# Minibinder mutations against a response regulatory domain

The target was a response regulatory domain-containing protein from Alphaproteobacteria.

Target sequence: MKAVTGSTAGHRPRVLIVENDAGVRRSMQLLLQARGFDVRAYPGGQPLLADVALRRPDCLVADYRLDDQTGIAVLKAMRALEWDGPAILVSAYASAELERDARDAGFAAVFEKPLREYALVDAVARLTRRPGIG

Starting binder: SKELAEAYGTVLKVLANNPEAFKADPRSRKFLAKFLKRFGEMLESGAEVDEKAVERFLRILNNPDVKKMYKEEGIDVEKDIKIGEKALKRLQ

Predicted starting complex, target first:
């Protein structure tokens, strides 16, 4: 039994992924689903934001460069919708400037590609852990 | 600021294209009403916004589901419509 379950049904953290590369997007989705998260993945910010408007997630994982905008711009739009949850930025290129911009936008972490699988999962698990069962 | 106006414009585009959001659960609708009221306040203060954002705002406010949402939250939708119409005239 490898699922992230601890008590009553309905306590699966909901994670949204936005990543334009179909292979990376599917790999991230499958990795997190295997750990018991409720995962939805989108190729761009517009369909992700439509999902946010309908149902609020517990965590965002955003690629920095998307076809129509940046992952930072996506988080700013989510904040305008009053979403205050944790966000992780993923980028093929990391710099002190990008890390500063991501922190200023409210990202909890920045990961450089190529990703180590356990680093992302561990970060999502940490950021979505609910206090009160222990 | 310019970044905040851009974020609001992005959200308005999404909502205009996805009106089913206004039929979501009451908690989600409260956040959407708050978002729309804040955009109205931004317009009333004279903030520079894109003309298409104002057009989308007005289209959203004329949706019956949105008018119902405003009524549920005790917010005057006609005030925001007038604010949007005034802002649109300034931009045209």
């Amino acid at each position: 039994m490898k699922a992230v379950t601890g008590s009553t049904a309905g306590h699966r953290p909901r994670v949204l992924i936005v990543e334009n590369d179909a292979g990376v997007r599917r790999s991230m989705q499958l990795l997190l689903q295997a750990r018991g998260f409720d995962v939805r993945a989108y190729p761009g910010g517009q369909p992700l934001l439509a999902d946010v408007a309908l149902r609020r997630p517990d965590c965002l994982v955003a690629d920095y460069r998307l076809d129509d905008q940046t992952g930072i711009a996506v988080l700013k739009a989510m904040r305008a919708l009053e979403w205050d949850g944790p966000a992780i930025l993923v980028s093929a290129y990391a710099s002190a400037e990008l890390e500063r911009d991501a922190r200023d936008a409210g990202f909890a972490a920045v990961f450089e590609k190529p990703l180590r699988e356990y680093a992302l999962v561990d970060a999502v698990a940490r950021l979505t852990r609910r206090p009160g069962i222990g | 600021s310019k970044e905040l106006a851009e974020a609001y414009g992005t959200v308005l585009k999404v909502l205009a294209n996805n009106p089913e959001a206004f039929k979501a659960d009451p908690r989600s609708r409260k956040f959407l009403a708050k978002f729309l009221k804040r955009f109205g306040e931004m317009l009333e203060s004279g903030a520079e916004v894109d003309e298409k954002a104002v057009e989308r705002f007005l289209r959203i406010l004329n949706n019956p589901d949105v008018k119902k949402m405003y009524k549920e939250e005790g917010i005057d939708v006609e005030k925001d419509i007038k604010i949007g119409e005034k802002a649109l005239k300034r931009l045209q």

All structures and outcomes here were computed, and none was measured in an experiment.

## Helices 1 and 3 of the binder

The first candidate carried F35W, in binder helix 3, where Phe35 rested on target Ala80. The mutation was predicted to be highly unfavorable for binding, so the starting design remained the baseline. Trp35 hydrogen-bonded to the backbone of target Ala80 and lay against target Leu81. These contacts did not explain the loss, though the larger ring may have been hard to accommodate.

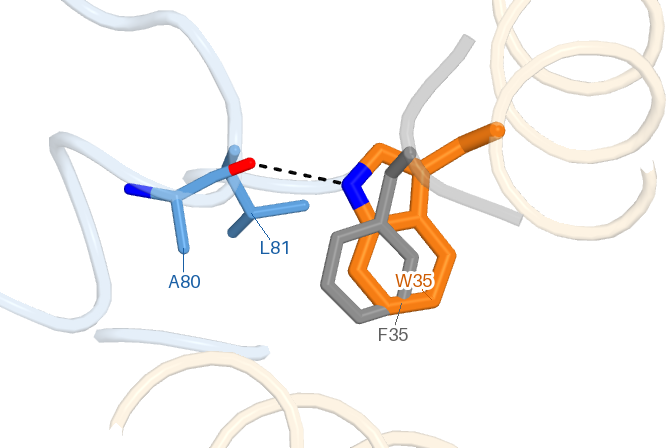
F35W beside target Ala80 and Leu81, with the old side chain gray, the new one orange and target residues blue. Throughout, dashed lines are the polar contacts of just the one model drawn; the text goes by what most predictions agree on, which may be fewer bonds.

Y8F/R38P changed Tyr8, which met target Ala80 from helix 1, and Arg38, which formed a salt bridge with target Glu82 from helix 3. This variant's predicted affinity was far lower than the baseline's. No reliable bound arrangement emerged. Proline removed the charge and could have distorted the helix, but the missing tyrosine hydroxyl may also have mattered.

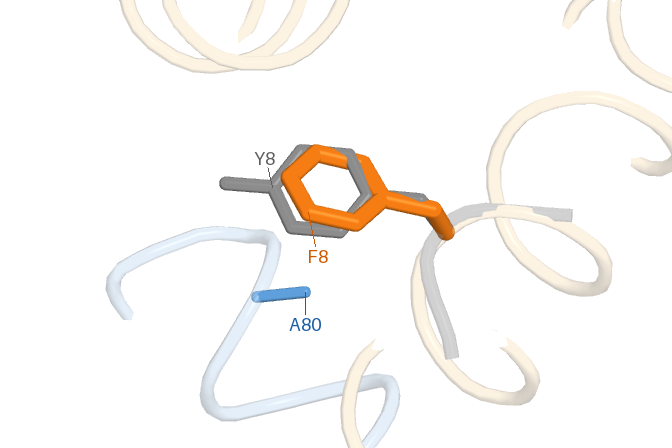
Y8F near target Ala80, with the variant laid onto the baseline's pose.

E3D/T10S trimmed two side chains in helix 1, where Glu3 grazed target Lys76 and Thr10 sat against target Ala77. Seemingly, the variant's computed affinity was about the same as that of the baseline, which was kept. Asp3 formed a salt bridge with target Lys76, and Ser10 hydrogen-bonded to target Gln46. The polar gains perhaps offset the lost packing.

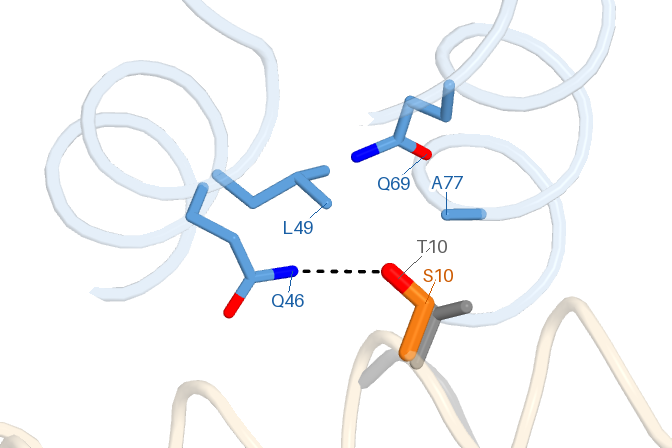
T10S among target Gln46, Leu49, Gln69 and Ala77.

L32I altered a helix 3 leucine that only brushed target Ala53 and Leu81. With it in place, the binder was predicted to outbind the baseline, and the mutation was carried forward. Ile32 made just a glancing contact with target Ala53, which did not account for the gain. Its different branching may have adjusted how the binder's helices fitted together.

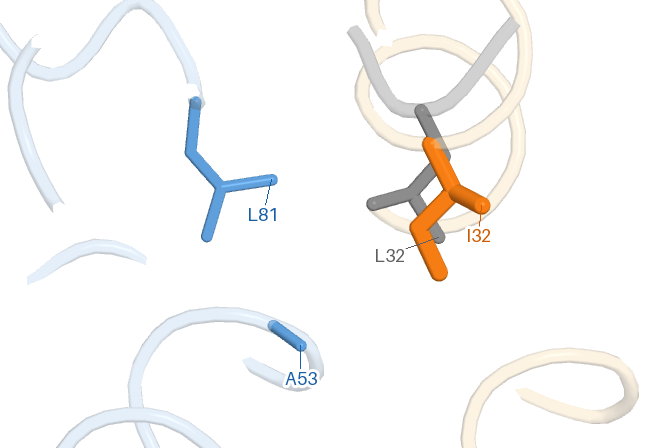
L32I near target Ala53 and Leu81.

## Helix 1 around target Ala77

V11A/R38E shortened Val11, which nestled against target Ala77 and Leu81, and reversed the charge of Arg38, the partner of target Glu82. Under these mutations, modelled binding was far worse. The binder could not be placed with confidence. Lost hydrophobic packing and repulsion between the glutamates were both plausible causes.

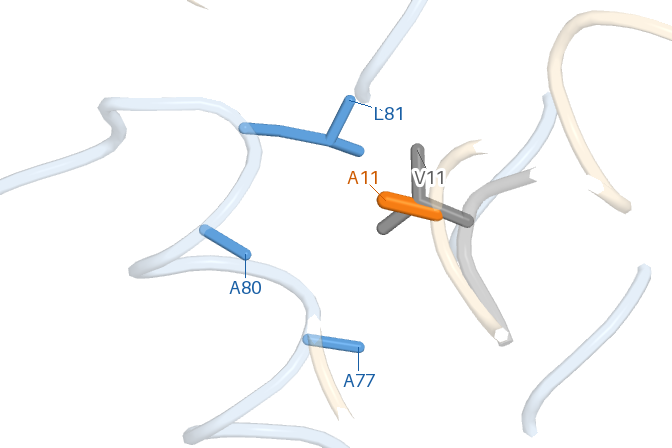
V11A facing target Ala77, Ala80 and Leu81.

V11W/N18L changed the same valine along with Asn18, a loop residue touching target Ala50. By prediction, the pair was likely a setback. Trp11 spread across target Leu49, Val52, Ala53, Ala77 and Leu81 and hydrogen-bonded to the Ala77 backbone, while Leu18 met target Ala50 and Leu54. Binder Ala21 gained packing, but Ala7, Thr10 and Lys34 lost theirs, suggesting that the added bulk shifted the binder.

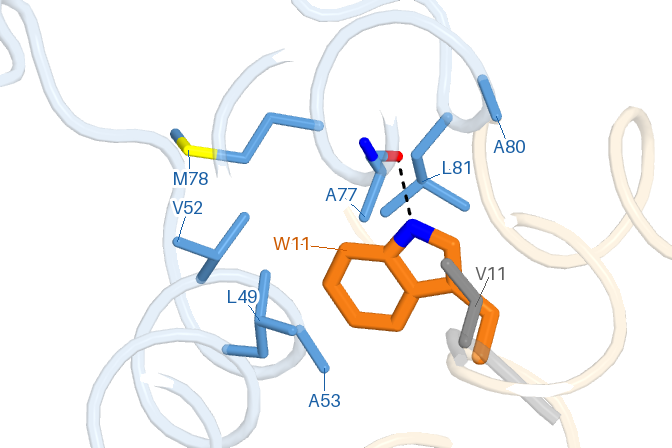
V11W amid target Leu49, Val52, Ala53, Ala77, Met78, Ala80 and Leu81.

In A7V/S28T, the original alanine leaned on target Lys76, and the serine, in helix 3, hydrogen-bonded to the backbone of target Leu54. The combination was computed to be very unfavorable for binding. Val7 reached target Lys76 and Ala77, binder Thr10 lost its hold on that alanine, and Thr28 lacked the hydrogen bond. Either added branch could have been responsible.

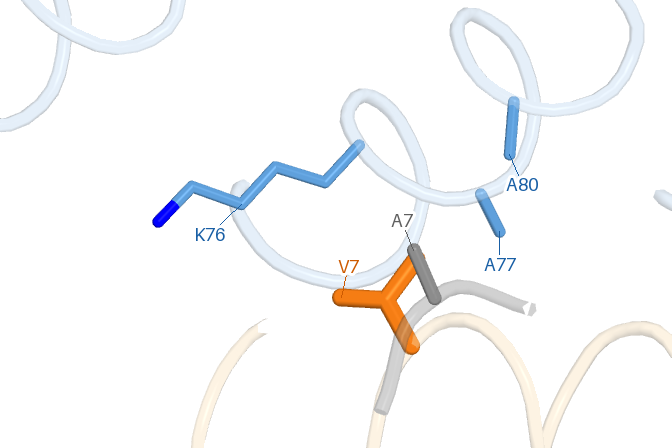
A7V alongside target Lys76, Ala77 and Ala80.

A7T/R38Y replaced the alanine next to target Lys76 and the arginine paired with target Glu82. Expected affinity for this variant fell far below the baseline's. It yielded no trustworthy pose. Tyrosine could not supply a salt bridge, and threonine may have suited the helix poorly, but the two effects could not be separated.

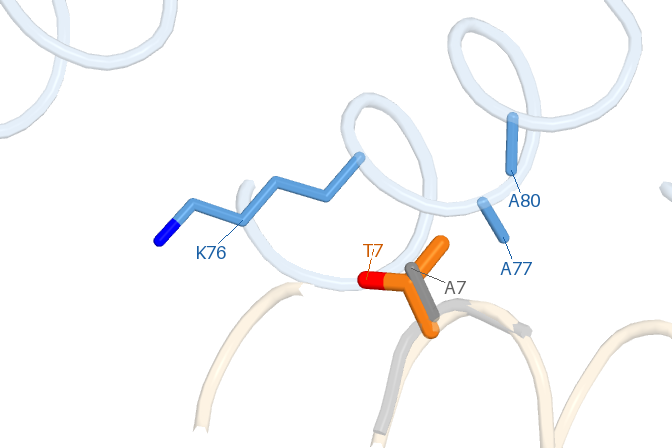
A7T near target Lys76, Ala77 and Ala80, superimposed on the baseline's pose.

## The helix 3 phenylalanines and the edge by target Gln46

F35A/I75L changed Phe35, which now contacted target Ala80 and Leu81, and Ile75, a binder loop residue with no lasting target contact. The variant's affinity seemed higher than the baseline's in the prediction, and both mutations were kept. Ala35 still touched target Leu81, Leu75 found no steady partner, and binder Val11 picked up target Ala80. Together with F35W, this suggested that less bulk suited position 35, although I75L may have contributed.

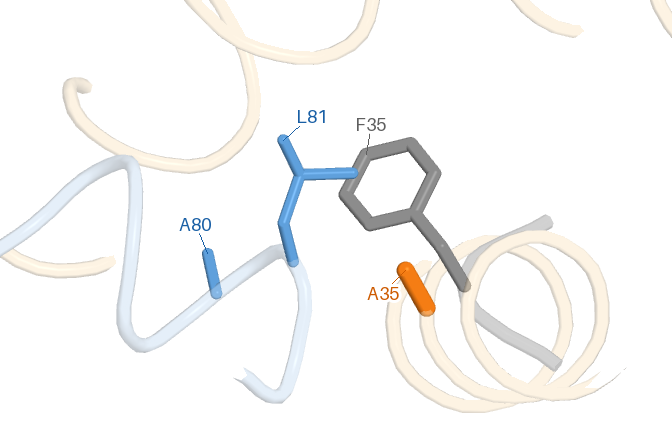
F35A next to target Ala80 and Leu81.

T10H replaced the helix 1 threonine resting on target Ala77. With histidine there, the binder was predicted to underperform the baseline by a wide margin. His10 only skimmed target Gln46, Leu49, Gln69 and Ala77, though binder Arg38 gained packing against target Glu82. Since serine had been tolerated alongside E3D, the ring was probably too large to settle here.

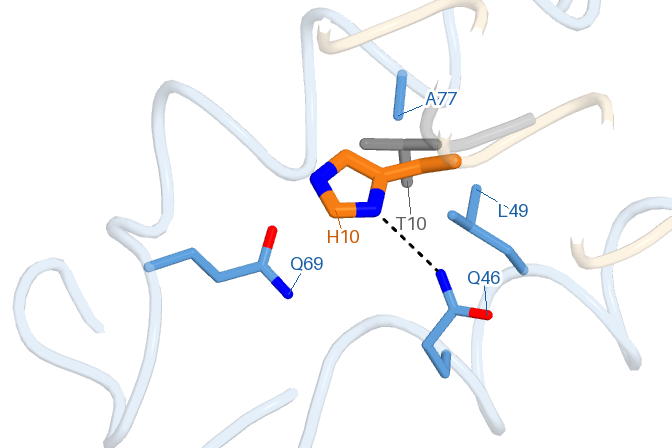
T10H among target Gln46, Leu49, Gln69 and Ala77.

K13N/F31A involved Lys13, a helix 1 residue scarcely touching target Gln46, and Phe31, which lay against target Arg56 and Glu82. Under this pair, predicted binding was better, and the candidate became the baseline. Asn13 hydrogen-bonded to target Gln46, while Ala31 just grazed target Leu81 and Glu82. The benefit could have come from the new bond, from removing a greasy ring between charged loop residues, or both.

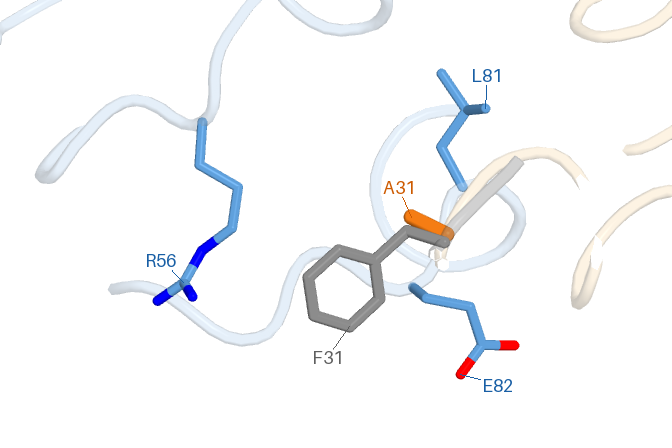
F31A beside target Arg56, Leu81 and Glu82.

## Around target Ala53 and Leu54

V14M/D25W enlarged Val14, seated on target Leu49 and Ala50, and Asp25, a loop residue brushing target Leu54. The modelling marked this as a likely major setback. Met14 added target Ala53 and a backbone hydrogen bond to target Gln46, while Trp25 stayed peripheral. Binder Glu20 and Ala21 lost their packing, and Ser28 switched its hydrogen bond from the backbone of target Leu54 to that of Ala53. The larger residues may have pushed this region out of register.

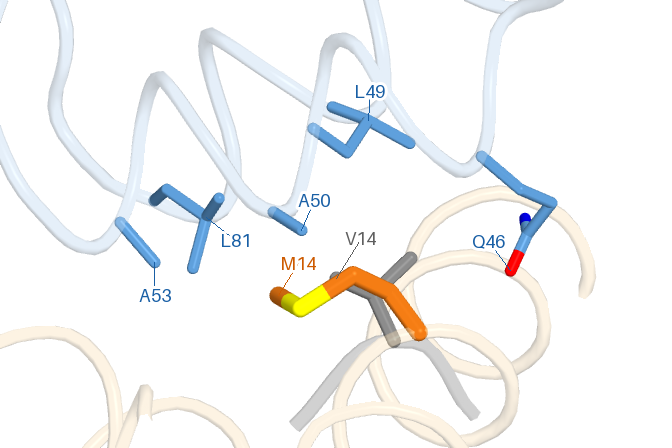
V14M with target Gln46, Leu49, Ala50, Ala53 and Leu81.

L15E changed a helix 1 leucine in faint contact with target Ala53. It was predicted to be strongly unfavorable for binding. No dependable complex was obtained. Leu15 may have supported the binder's core next to the interface, where burying a charge would be costly.

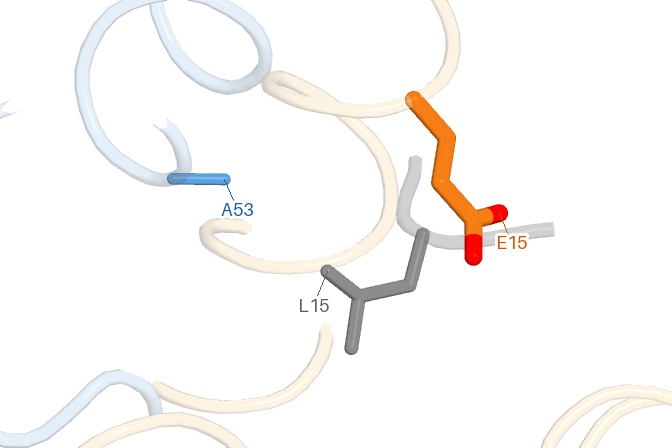
L15E near target Ala53, overlaid on the baseline's pose.

E20F/R27M replaced Glu20 of helix 2, which lay on target Leu54, and Arg27 of helix 3, close to the likewise positive target Arg56. This variant's computed affinity was lower than the baseline's. Phe20 and Met27 hardly reached those partners, and binder Ala35 lost target Leu81. Any relief from repulsion was apparently outweighed by poorer packing.

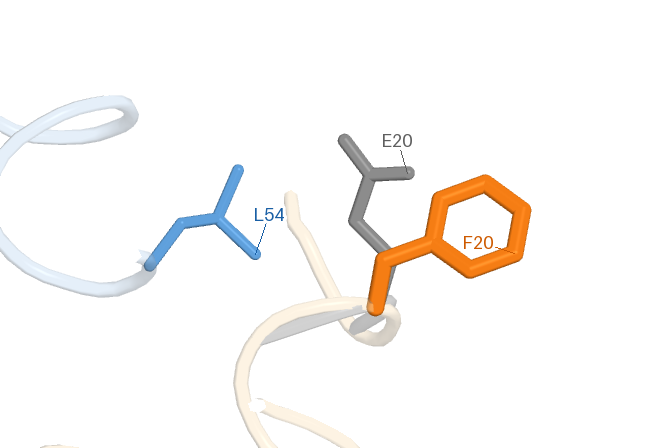
E20F beside target Leu54.

## From target Lys76 to Glu82

A7L/I32L enlarged the alanine against target Lys76 and reverted Ile32, which lightly touched target Ala53 and Leu81. Its modelled affinity appeared far lower than the baseline's. Leu7 covered target Lys76, Ala77 and Ala80, while Leu32 had no stable contact. Binder Leu15 and Ala31 gained target Leu81, but binder Thr10 and Val11 came off target Ala77, and Asn13 lost its hydrogen bond. Leu7 may have displaced helix 1, and the reversion probably cost something too.

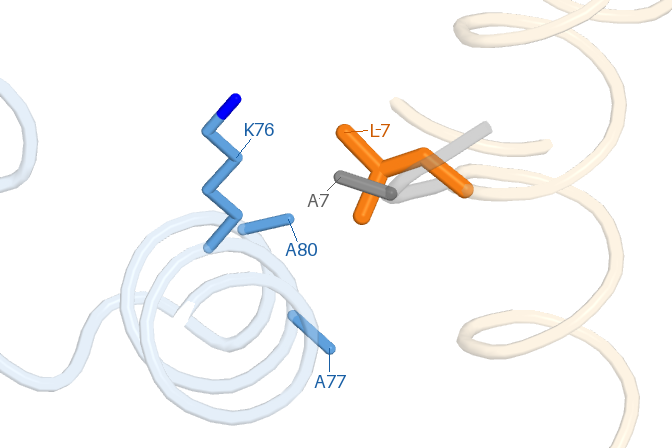
A7L against target Lys76, Ala77 and Ala80.

A7S/Y8T changed the helix 1 neighbors that touched target Lys76 and Ala80, respectively. With both in place, the binder was expected to fall far short of the baseline. Ser7 kept its contact, but Thr8 had no steady partner and binder Ala35 left target Leu81. Losing the aromatic ring was a plausible cause, though it was not tested alone.

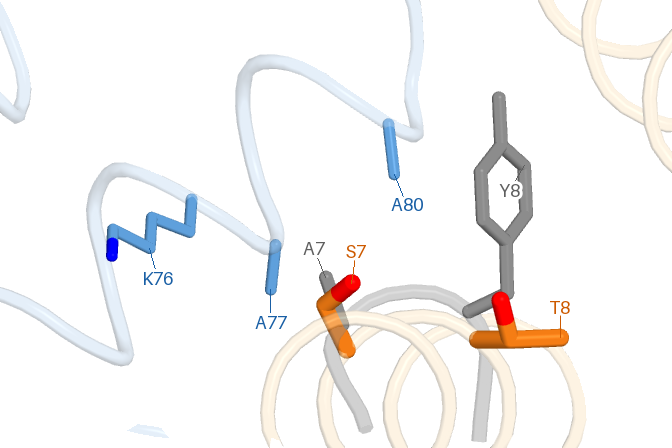
A7S/Y8T opposite target Lys76, Ala77 and Ala80.

K34R exchanged the helix 3 lysine lying against target Glu82. Under this mutation, predicted binding was essentially unaffected, and the baseline stood. Arg34 kept the packing and added a salt bridge to that glutamate, while binder Ala35 lost target Leu81. The changes may have cancelled out.

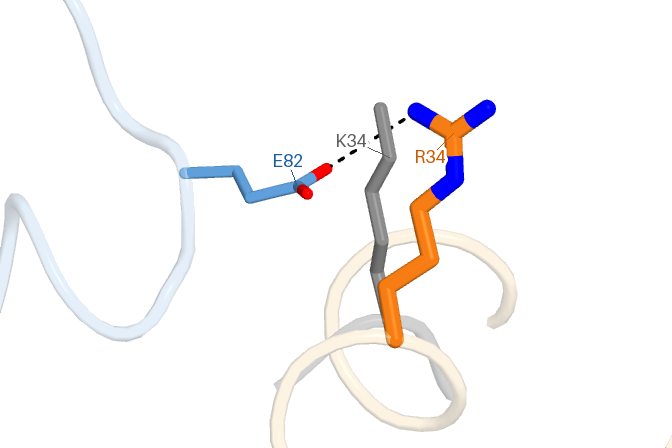
K34R next to target Glu82.

## The whole interface

The best design combined K13N/F31A/L32I/F35A/I75L and was predicted to bind far better than the start, with a confidently modelled interface.

Final binder: SKELAEAYGTVLNVLANNPEAFKADPRSRKAIAKALKRFGEMLESGAEVDEKAVERFLRILNNPDVKKMYKEEGLDVEKDIKIGEKALKRLQ

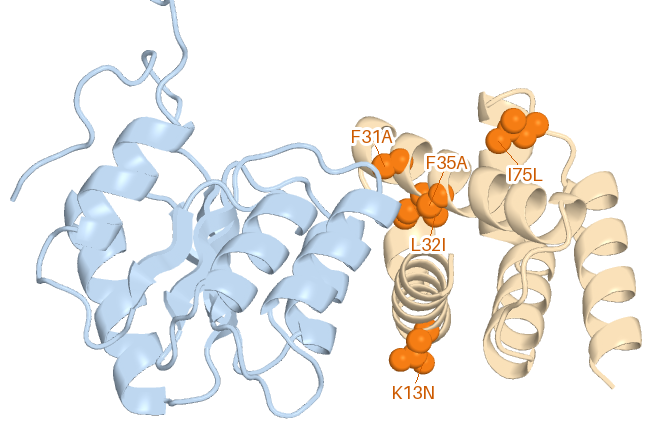
The final complex, with the target pale blue, the binder pale orange and side chains that differ from the start as orange spheres.

The predictions favored compact side chains along binder helix 1: Ala7 on target Lys76, Thr10 on target Ala77, Val11 on target Ala77, Ala80 and Leu81, and Val14 on target Leu49 and Ala50. Beside them, the ring of Tyr8 covered target Ala80. In helix 3, they favored isoleucine at 32 and designs with alanine at 31 and 35, though each alanine arrived with another mutation.

The favored design also placed polar groups around this packing. Binder Asn13 hydrogen-bonded to target Gln46 and Ser28 to the backbone of target Leu54, while Glu3 paired with target Lys76 and Arg38 with target Glu82. Every candidate that replaced Arg38, always alongside a second mutation, lacked a reliable pose.

The predictions argued against large rings at binder positions 10 and 35 and a negative charge at 15. Less directly, through paired mutations, they disfavored extra bulk at 7, 11 or 14 and shrinking 8 or 11. Bigger side chains often added local contacts while others disappeared, so a close fit across the whole face appeared to matter more than the reach of any one residue.